The target was a bacterial cold-shock protein.

Target sequence: MAQGTVKWFKAEKGYGFLAQEDPTAPDVFVHYSAIQTEGYRTLEDGQRVQFDISDGPKGPQAENVVPL

Starting nanobody, numbered sequentially along the chain: QLQLVETGGGLVKPGGSLRLSCVVSGFTSSGYFMAWVRQAPGKELEWVSSILLIIGETYYEDSVKGRFTISTDNAKNTLYLQMSSLKPEDTAVYYCARTLRYAPGDIGAFDHWGQGTQVTVSS

Here is the predicted structure of the unmutated complex.
């Protein structure tokens, strides 16, 4: 379980990147389907979030992304 | 330990083609961006091209668009740069680099570098 901020998210593409709190940690890819919100699943640049990091065959991805 | 090894450089005439390879070994986590960066004699490092591995999105410096193509072969852990319509100004040492940050052309973000391969475009 990690916390960070939305570096950017492009709603028209359905993905973006999260910056972790630790400045030495990697950025984390986020697909819109991982976002846990009511209604339209999107994020705003600079938004604070909590998330899990899952290793996948194409790299680590965010899961269970919750706005803070 | 992550290692990047470039091959495929050489001497080529103007208008020619060359394919550079970068073999990635010791890779234990997914990379986000792989890139090619070059340094001509007496010049600063110049970003050439990047690929965002998880989605395959590619980025190019304006002077190489339409002439160079970045690609990967995940089965071989290899990054490629296909260079066509080569010009004398493409003469440089070409480095393969990696970052775990979203940074399409920010040379300062790359944290692992290969040793480089020389490309010389000359008559």
């Amino acid at each position: 379980m990690a916390q960070g901020t939305v570096k950017w998210f492009k709603a028209e593409k359905g993905y973006g990147f999260l910056a972790q709190e630790d400045p030495t940690a990697p950025d984390v890819f986020v697909h819109y389907s991982a976002i846990q919100t009511e209604g339209y699943r999107t994020l705003e640049d600079g938004q604070r979030v909590q998330f899990d990091i899952s290793d996948g065959p194409k790299g680590p991805q965010a899961e269970n992304v919750v706005p803070l | 330990q992550l290692q990047l090894v470039e091959t495929g450089g050489g001497l080529v005439k103007p208008g020619g083609s060359l394919r550079l390879s970068c073999v990635v070994s010791g890779f234990t986590s997914s990379g986000y961006f792989m890139a090619w960066v070059r340094q001509a004699p007496g010049k600063e490092l110049e970003w050439v091209s990047s690929i965002l591995l998880i989605i395959g999105e590619t980025y190019y410096e304006d002077s190489v668009k339409g002439r160079f193509t970045i690609s990967t072969d995940n089965a071989k852990n290899t990054l490629y740069l296909q260079m066509s319509s080569l010009k004398p100004e493409d003469t440089a040492v070409y480095y393969c680099a990696r970052t775990l940050r979203y940074a399409p052309g920010d040379i300062g973000a790359f944290d692992h570098w290969g040793q480089g391969t020389q490309v010389t475009v000359s008559s």

All structures and binding outcomes below were computed predictions, and none was measured experimentally.

## Variant 1

The starting nanobody, the first template, received Y32→G, I54→D and R101→M. In CDR1, Y32 lay against target F17, D27 and P60 and hydrogen-bonded to the backbone of D27 and P60. In CDR2, I54 touched target F29, K58 and Q61, while R101 in CDR3 met target D27 and hydrogen-bonded to the P23 backbone.

The changes were predicted to hurt binding severely. No reliable pose emerged, possibly because an aromatic anchor was removed and a charge entered a largely nonpolar site.

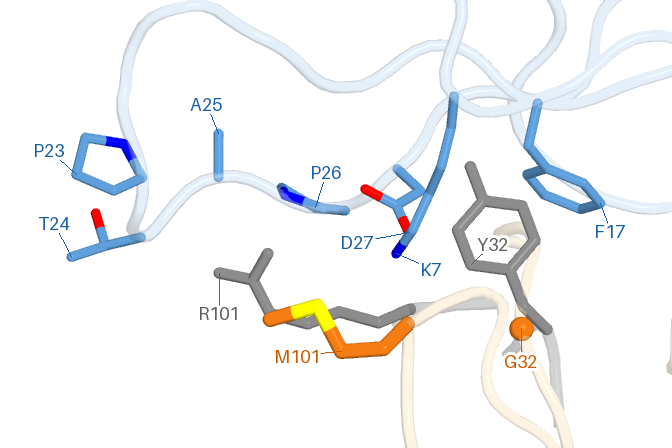
R101→M and Y32→G laid onto the template's pose near target F17, P23 and D27, with old side chains gray, new ones orange and target residues blue. Dashes in these pictures mark polar contacts in a single prediction; only those that persist from model to model count as bonds in the text.

## Variant 2

The mutations were S30→G, Y32→L and I54→F. Binder S30 only grazed target K58 and G59, Y32 covered target F17, D27 and P60, and I54 met target F29, K58 and Q61.

The substitutions enhanced predicted affinity, and this variant became the template. G30 formed a backbone hydrogen bond with target P57, L32 kept the tyrosine's packing without its hydrogen bonds, and F54 additionally reached target G59 and P60. Binder L53 gained contact with target K58, and R101 bonded to the target A25 backbone. The larger ring at 54 probably covered this surface better, although its contribution was not isolated.

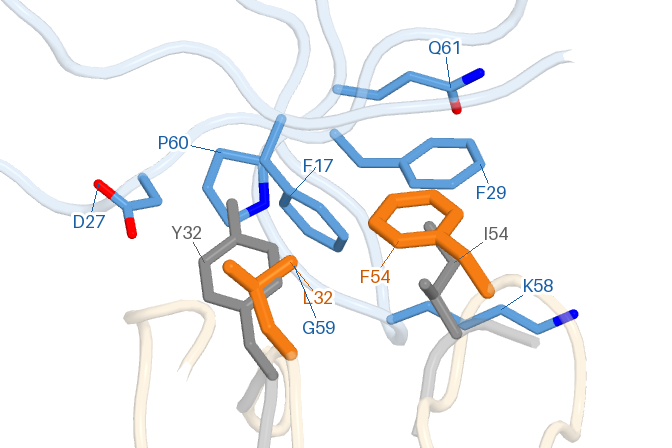
Y32→L and I54→F beside target F17, D27, F29 and K58 to Q61.

## Variant 3

G30→K and F54→K replaced the glycine bonded to target P57 and the ring resting on target F29 and K58 to Q61.

Our model estimated that the pair sharply diminished binding, and it could not place the binder with confidence. Lysines near target K58 may have been repelled, besides sacrificing the aromatic contact.

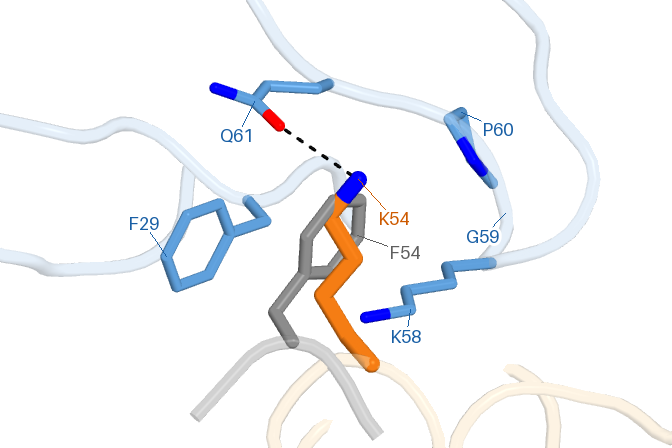
F54→K with target F29 and K58 to Q61.

## Variant 4

This variant combined L53→G, I55→T and R101→I. In the template, L53 touched target K58, I55 lay on target Y15 and F29, and R101 hydrogen-bonded to the target backbone at P23 and A25.

The changes hurt modelled binding, and the pose was uncertain. Reduced nonpolar surface in CDR2 may have contributed, as may the inability of an isoleucine side chain to donate hydrogen bonds.

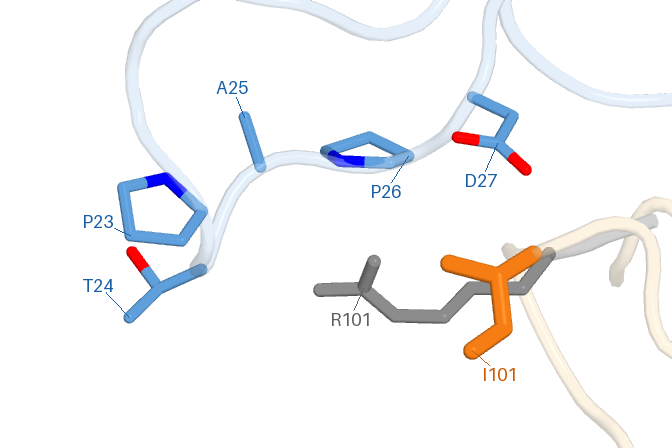
R101→I beside the target loop from P23 to D27.

## Variant 5

L100→N and R101→W altered neighboring CDR3 residues. L100 rested on target P26 and paired backbone to backbone with target D27, while R101 bonded to target P23 and A25.

The substitutions greatly reduced computed affinity. No dependable complex was obtained, but asparagine plausibly suited the proline surface poorly, and rigid tryptophan was unlikely to reproduce arginine's hydrogen bonds.

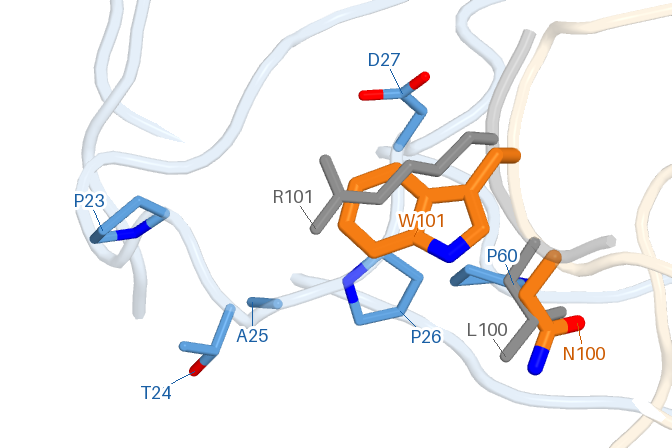
R101→W and L100→N near target P23 to D27 and P60.

## Variant 6

The template received F54→I, L100→G and A109→L. F54 covered target F29 and K58 to Q61, L100 engaged target P26 and D27, and A109 had no consistent partner.

Our model estimated that these mutations diminished binding. I54 no longer reached target G59 or P60, and G100 kept the backbone bond but lost target P26. Binder L32 lost target D27 and P60, L53 lost target K58, and L109 remained unengaged. The smaller side chains at 54 and 100 appeared to loosen the surrounding interface.

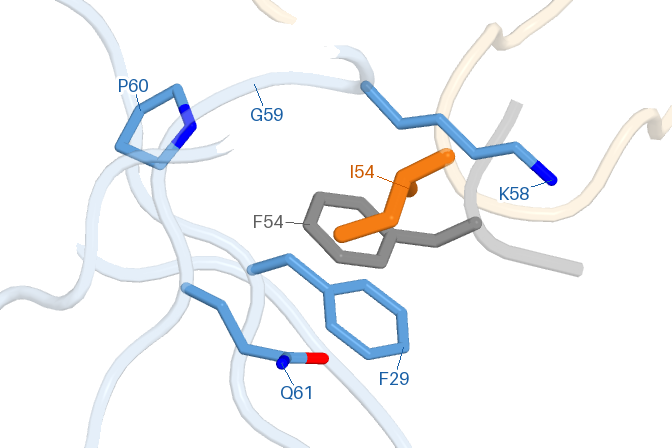
F54→I against target F29 and K58 to Q61.

## Variant 7

F54→I was paired with Y102→F. F54 spanned target F29 and K58 to Q61, while Y102 in CDR3 lay against target W8 and F17 and bonded through its backbone to target D27.

The changes were predicted to hurt binding. F102 preserved the tyrosine's contacts and added a backbone bond to target K7, whereas I54 again lost target G59 and P60. Binder G30, L32 and L53 lost target P57, P60 and K58, respectively. The resemblance to variant 6 suggested position 54 as the likelier cause.

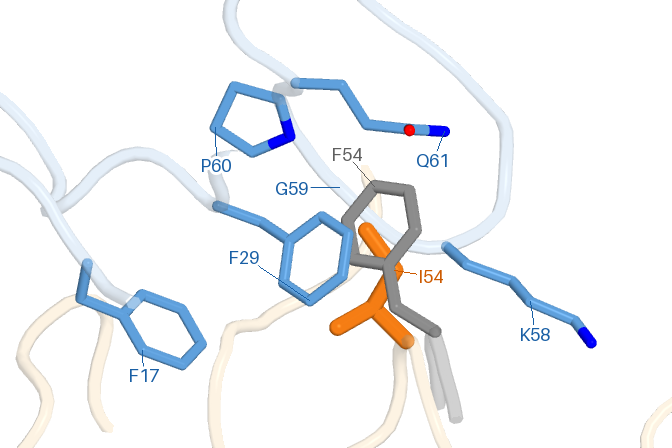
F54→I with target F17, F29 and K58 to Q61.

## Variant 8

The mutations were L100→R and Y102→L. The L100 side chain touched target P26, that of Y102 touched target W8 and F17, and both backbones bonded to target D27.

The substitutions enhanced modelled affinity and were carried into the template. R100 retained the leucine's contacts, reached target P60 and formed a salt bridge with target D55. L102 kept the tyrosine's partners and added target K7. Binder S29 also hydrogen-bonded to target D55, and the G30 bond moved from target P57 to G56. Arginine probably suited this site because its aliphatic stem could lie along the prolines while its tip met the acid.

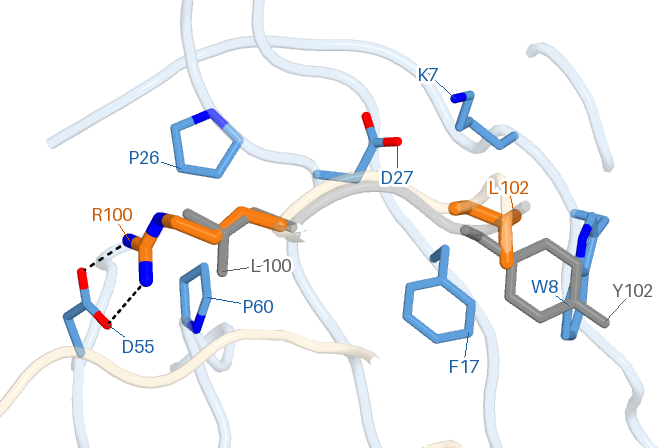
Y102→L and L100→R among target K7, W8, F17, P26, D55 and P60.

## Variant 9

This variant carried T28→Y, L52→I and L53→Q. Binder T28 made no persistent contact, L52 sat on target Y15 and F17, and L53 touched target K58.

Our model estimated that the combination diminished binding greatly, leaving no trustworthy pose. Altered branching and added polarity may have disturbed CDR2 packing, but no contacts were available to identify the cause.

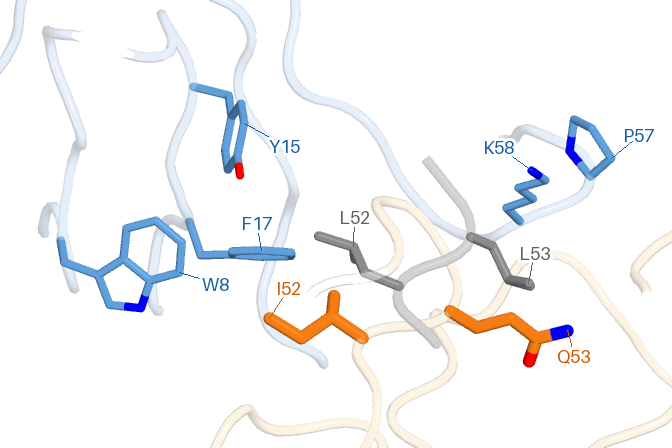
L52→I and L53→Q near target Y15, F17 and K58.

## Variant 10

F54→I and L102→Y restored two starting residues. F54 lay over target F29 and K58 to Q61, and L102 contacted target K7, W8, F17 and D27.

The changes hurt predicted binding. Y102 kept target W8 and F17, with backbone bonds to K7 and D27. I54 lost target G59 and P60, binder L32 and R100 also lost P60, and the salt bridge to target D55 disappeared. The phenylalanine therefore seemed to support neighboring contacts as well as its own.

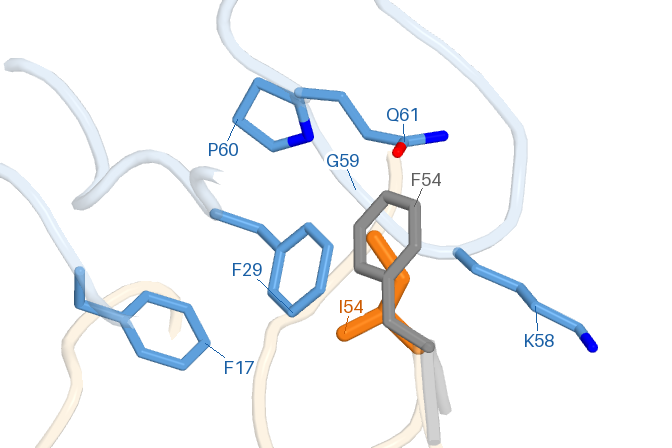
F54→I beside target F17, F29 and K58 to Q61.

## Variant 11

CDR3 received R100→P, R101→G and L102→F. R100 engaged target P26, D27, D55 and P60, R101 bonded to the target P23 backbone, and L102 nestled against target K7, W8 and F17.

The substitutions severely reduced expected affinity, and the binder's position was unresolved. Proline lacks both a charge and a backbone NH, so it likely compromised the links to target D55 and D27, while glycine may have made the loop too flexible.

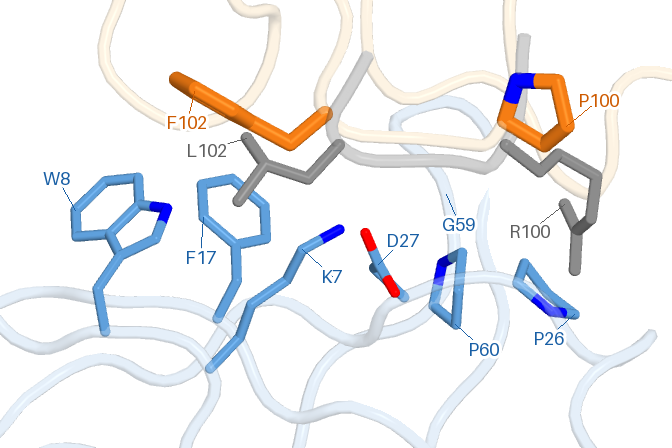
L102→F and R100→P near target W8, F17, P26, D27 and P60.

## Variant 12

The mutations were I55→V, L102→Y and G105→S. Binder I55 touched target Y15 and F29, L102 contacted target K7, W8, F17 and D27, and G105 had no stable partner.

Our model estimated that the set boosted binding, and it became the template. V55 kept the same aromatic partners, Y102 held target W8, F17 and the D27 bond, and S105 stayed unengaged. These contacts did not explain the gain. The result did suggest that F54→I, rather than L102→Y, had been the liability in variant 10.

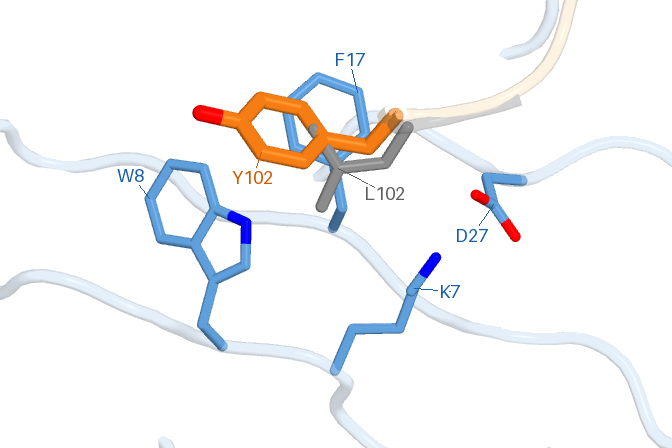
L102→Y with target K7, W8, F17 and D27.

## Variant 13

This variant combined E57→D, R100→L and F110→Y. Binder E57 formed a salt bridge with target K13 and a hydrogen bond with target Y15. R100 engaged target P26, D27, D55 and P60, while F110 made no regular contact.

The changes were computed to hurt binding. D57 preserved both polar interactions and Y110 added none, but L100 kept only target P26 and D27. Losing the salt bridge and the P60 contact was the most likely reason.

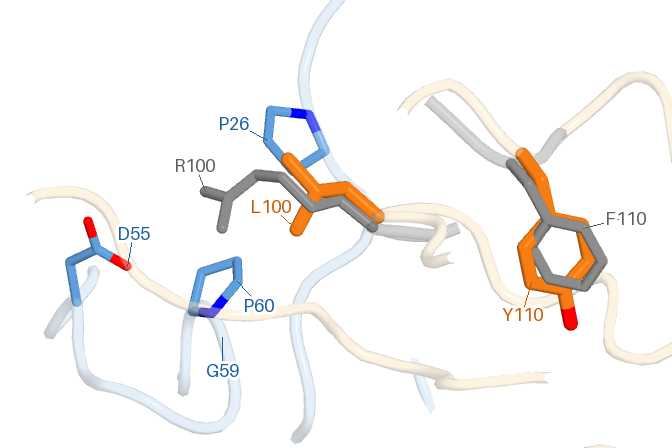
R100→L and F110→Y with target P26, D55, G59 and P60.

## Variant 14

The template received G30→Y, L32→D and R101→G. G30 and R101 bonded to the target backbone at G56 and P23, respectively, and L32 sat among target F17, D27, G59 and P60.

The substitutions strongly reduced predicted affinity, and the binder adopted another pose. Y30 now lay on target F17, G59 and P60, and G101 merely brushed target W8. D32 formed a salt bridge with target K7 but sat close to the like-charged target D27. An acid probably could not replace leucine in its mostly nonpolar site.

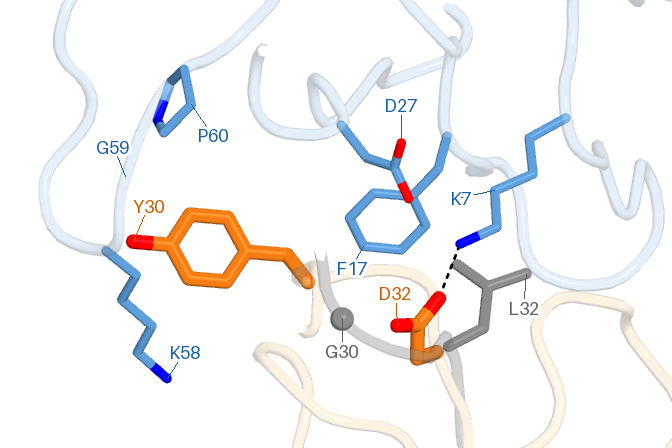
G30→Y and L32→D near target K7, F17, D27 and P60, with the old binder laid onto the new pose.

## Variant 15

F54→I was combined with R100→G and R101→G. F54 covered target F29 and K58 to Q61, and the arginines together engaged target P23, P26, D27, D55 and P60.

Our model estimated that these mutations diminished binding drastically and found no convincing arrangement. Trimming side chains from both CDR2 and CDR3 presumably left too little to hold the target.

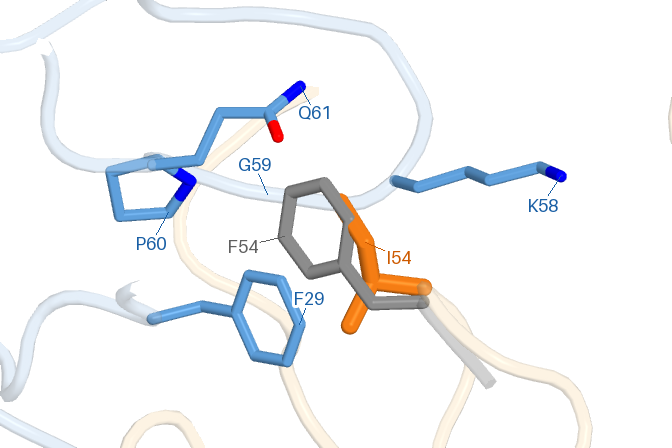
F54→I near target F29 and K58 to Q61.

## Variant 16

L52→I and E57→D altered CDR2, where L52 rested on target Y15 and F17, and E57 bonded to target K13 and Y15.

The changes were predicted to be roughly neutral for binding, and the template was retained. Both residues kept their partners, D57 also leaned on target Y15, and binder F33 gained target F17. Preserving nonpolar character at 52 and charge at 57 apparently sufficed, making L52→I a less likely cause of the loss in variant 9.

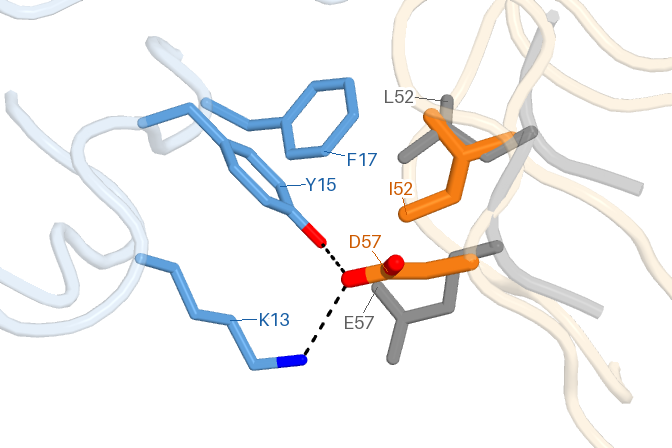
E57→D and L52→I with target K13, Y15 and F17.

## Best design and target preferences

Variant 12 was the best overall, with far better predicted binding than the start and a moderately confident modelled interface. It carried S30→G, Y32→L, I54→F, I55→V, L100→R and G105→S.

Final sequence: QLQLVETGGGLVKPGGSLRLSCVVSGFTSGGLFMAWVRQAPGKELEWVSSILLFVGETYYEDSVKGRFTISTDNAKNTLYLQMSSLKPEDTAVYYCARTRRYAPSDIGAFDHWGQGTQVTVSS

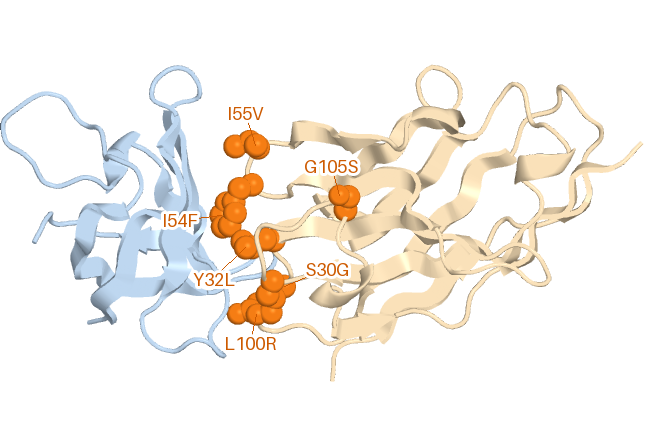
The final complex, with the target pale blue, the binder pale orange and side chains differing from the start as orange spheres.

The predictions favored nonpolar coverage of the target's exposed aromatics and the region around its P60. In the binder, this meant phenylalanine at 54, leucine at 32 and 53, aliphatic residues at 52 and 55, and tyrosine or leucine at 102. Around that core, they favored R100 reaching target D55, an acid at 57 facing target K13, and G30 and R101 bonding to the target backbone. The backbones of binder 100 and 102 held target D27.

The predictions disfavored shrinking binder F54, placing charge at 32 or 54, adding bulk at 30, and replacing L53, R100 or R101. Because every variant combined mutations, these preferences for individual positions remained inferences.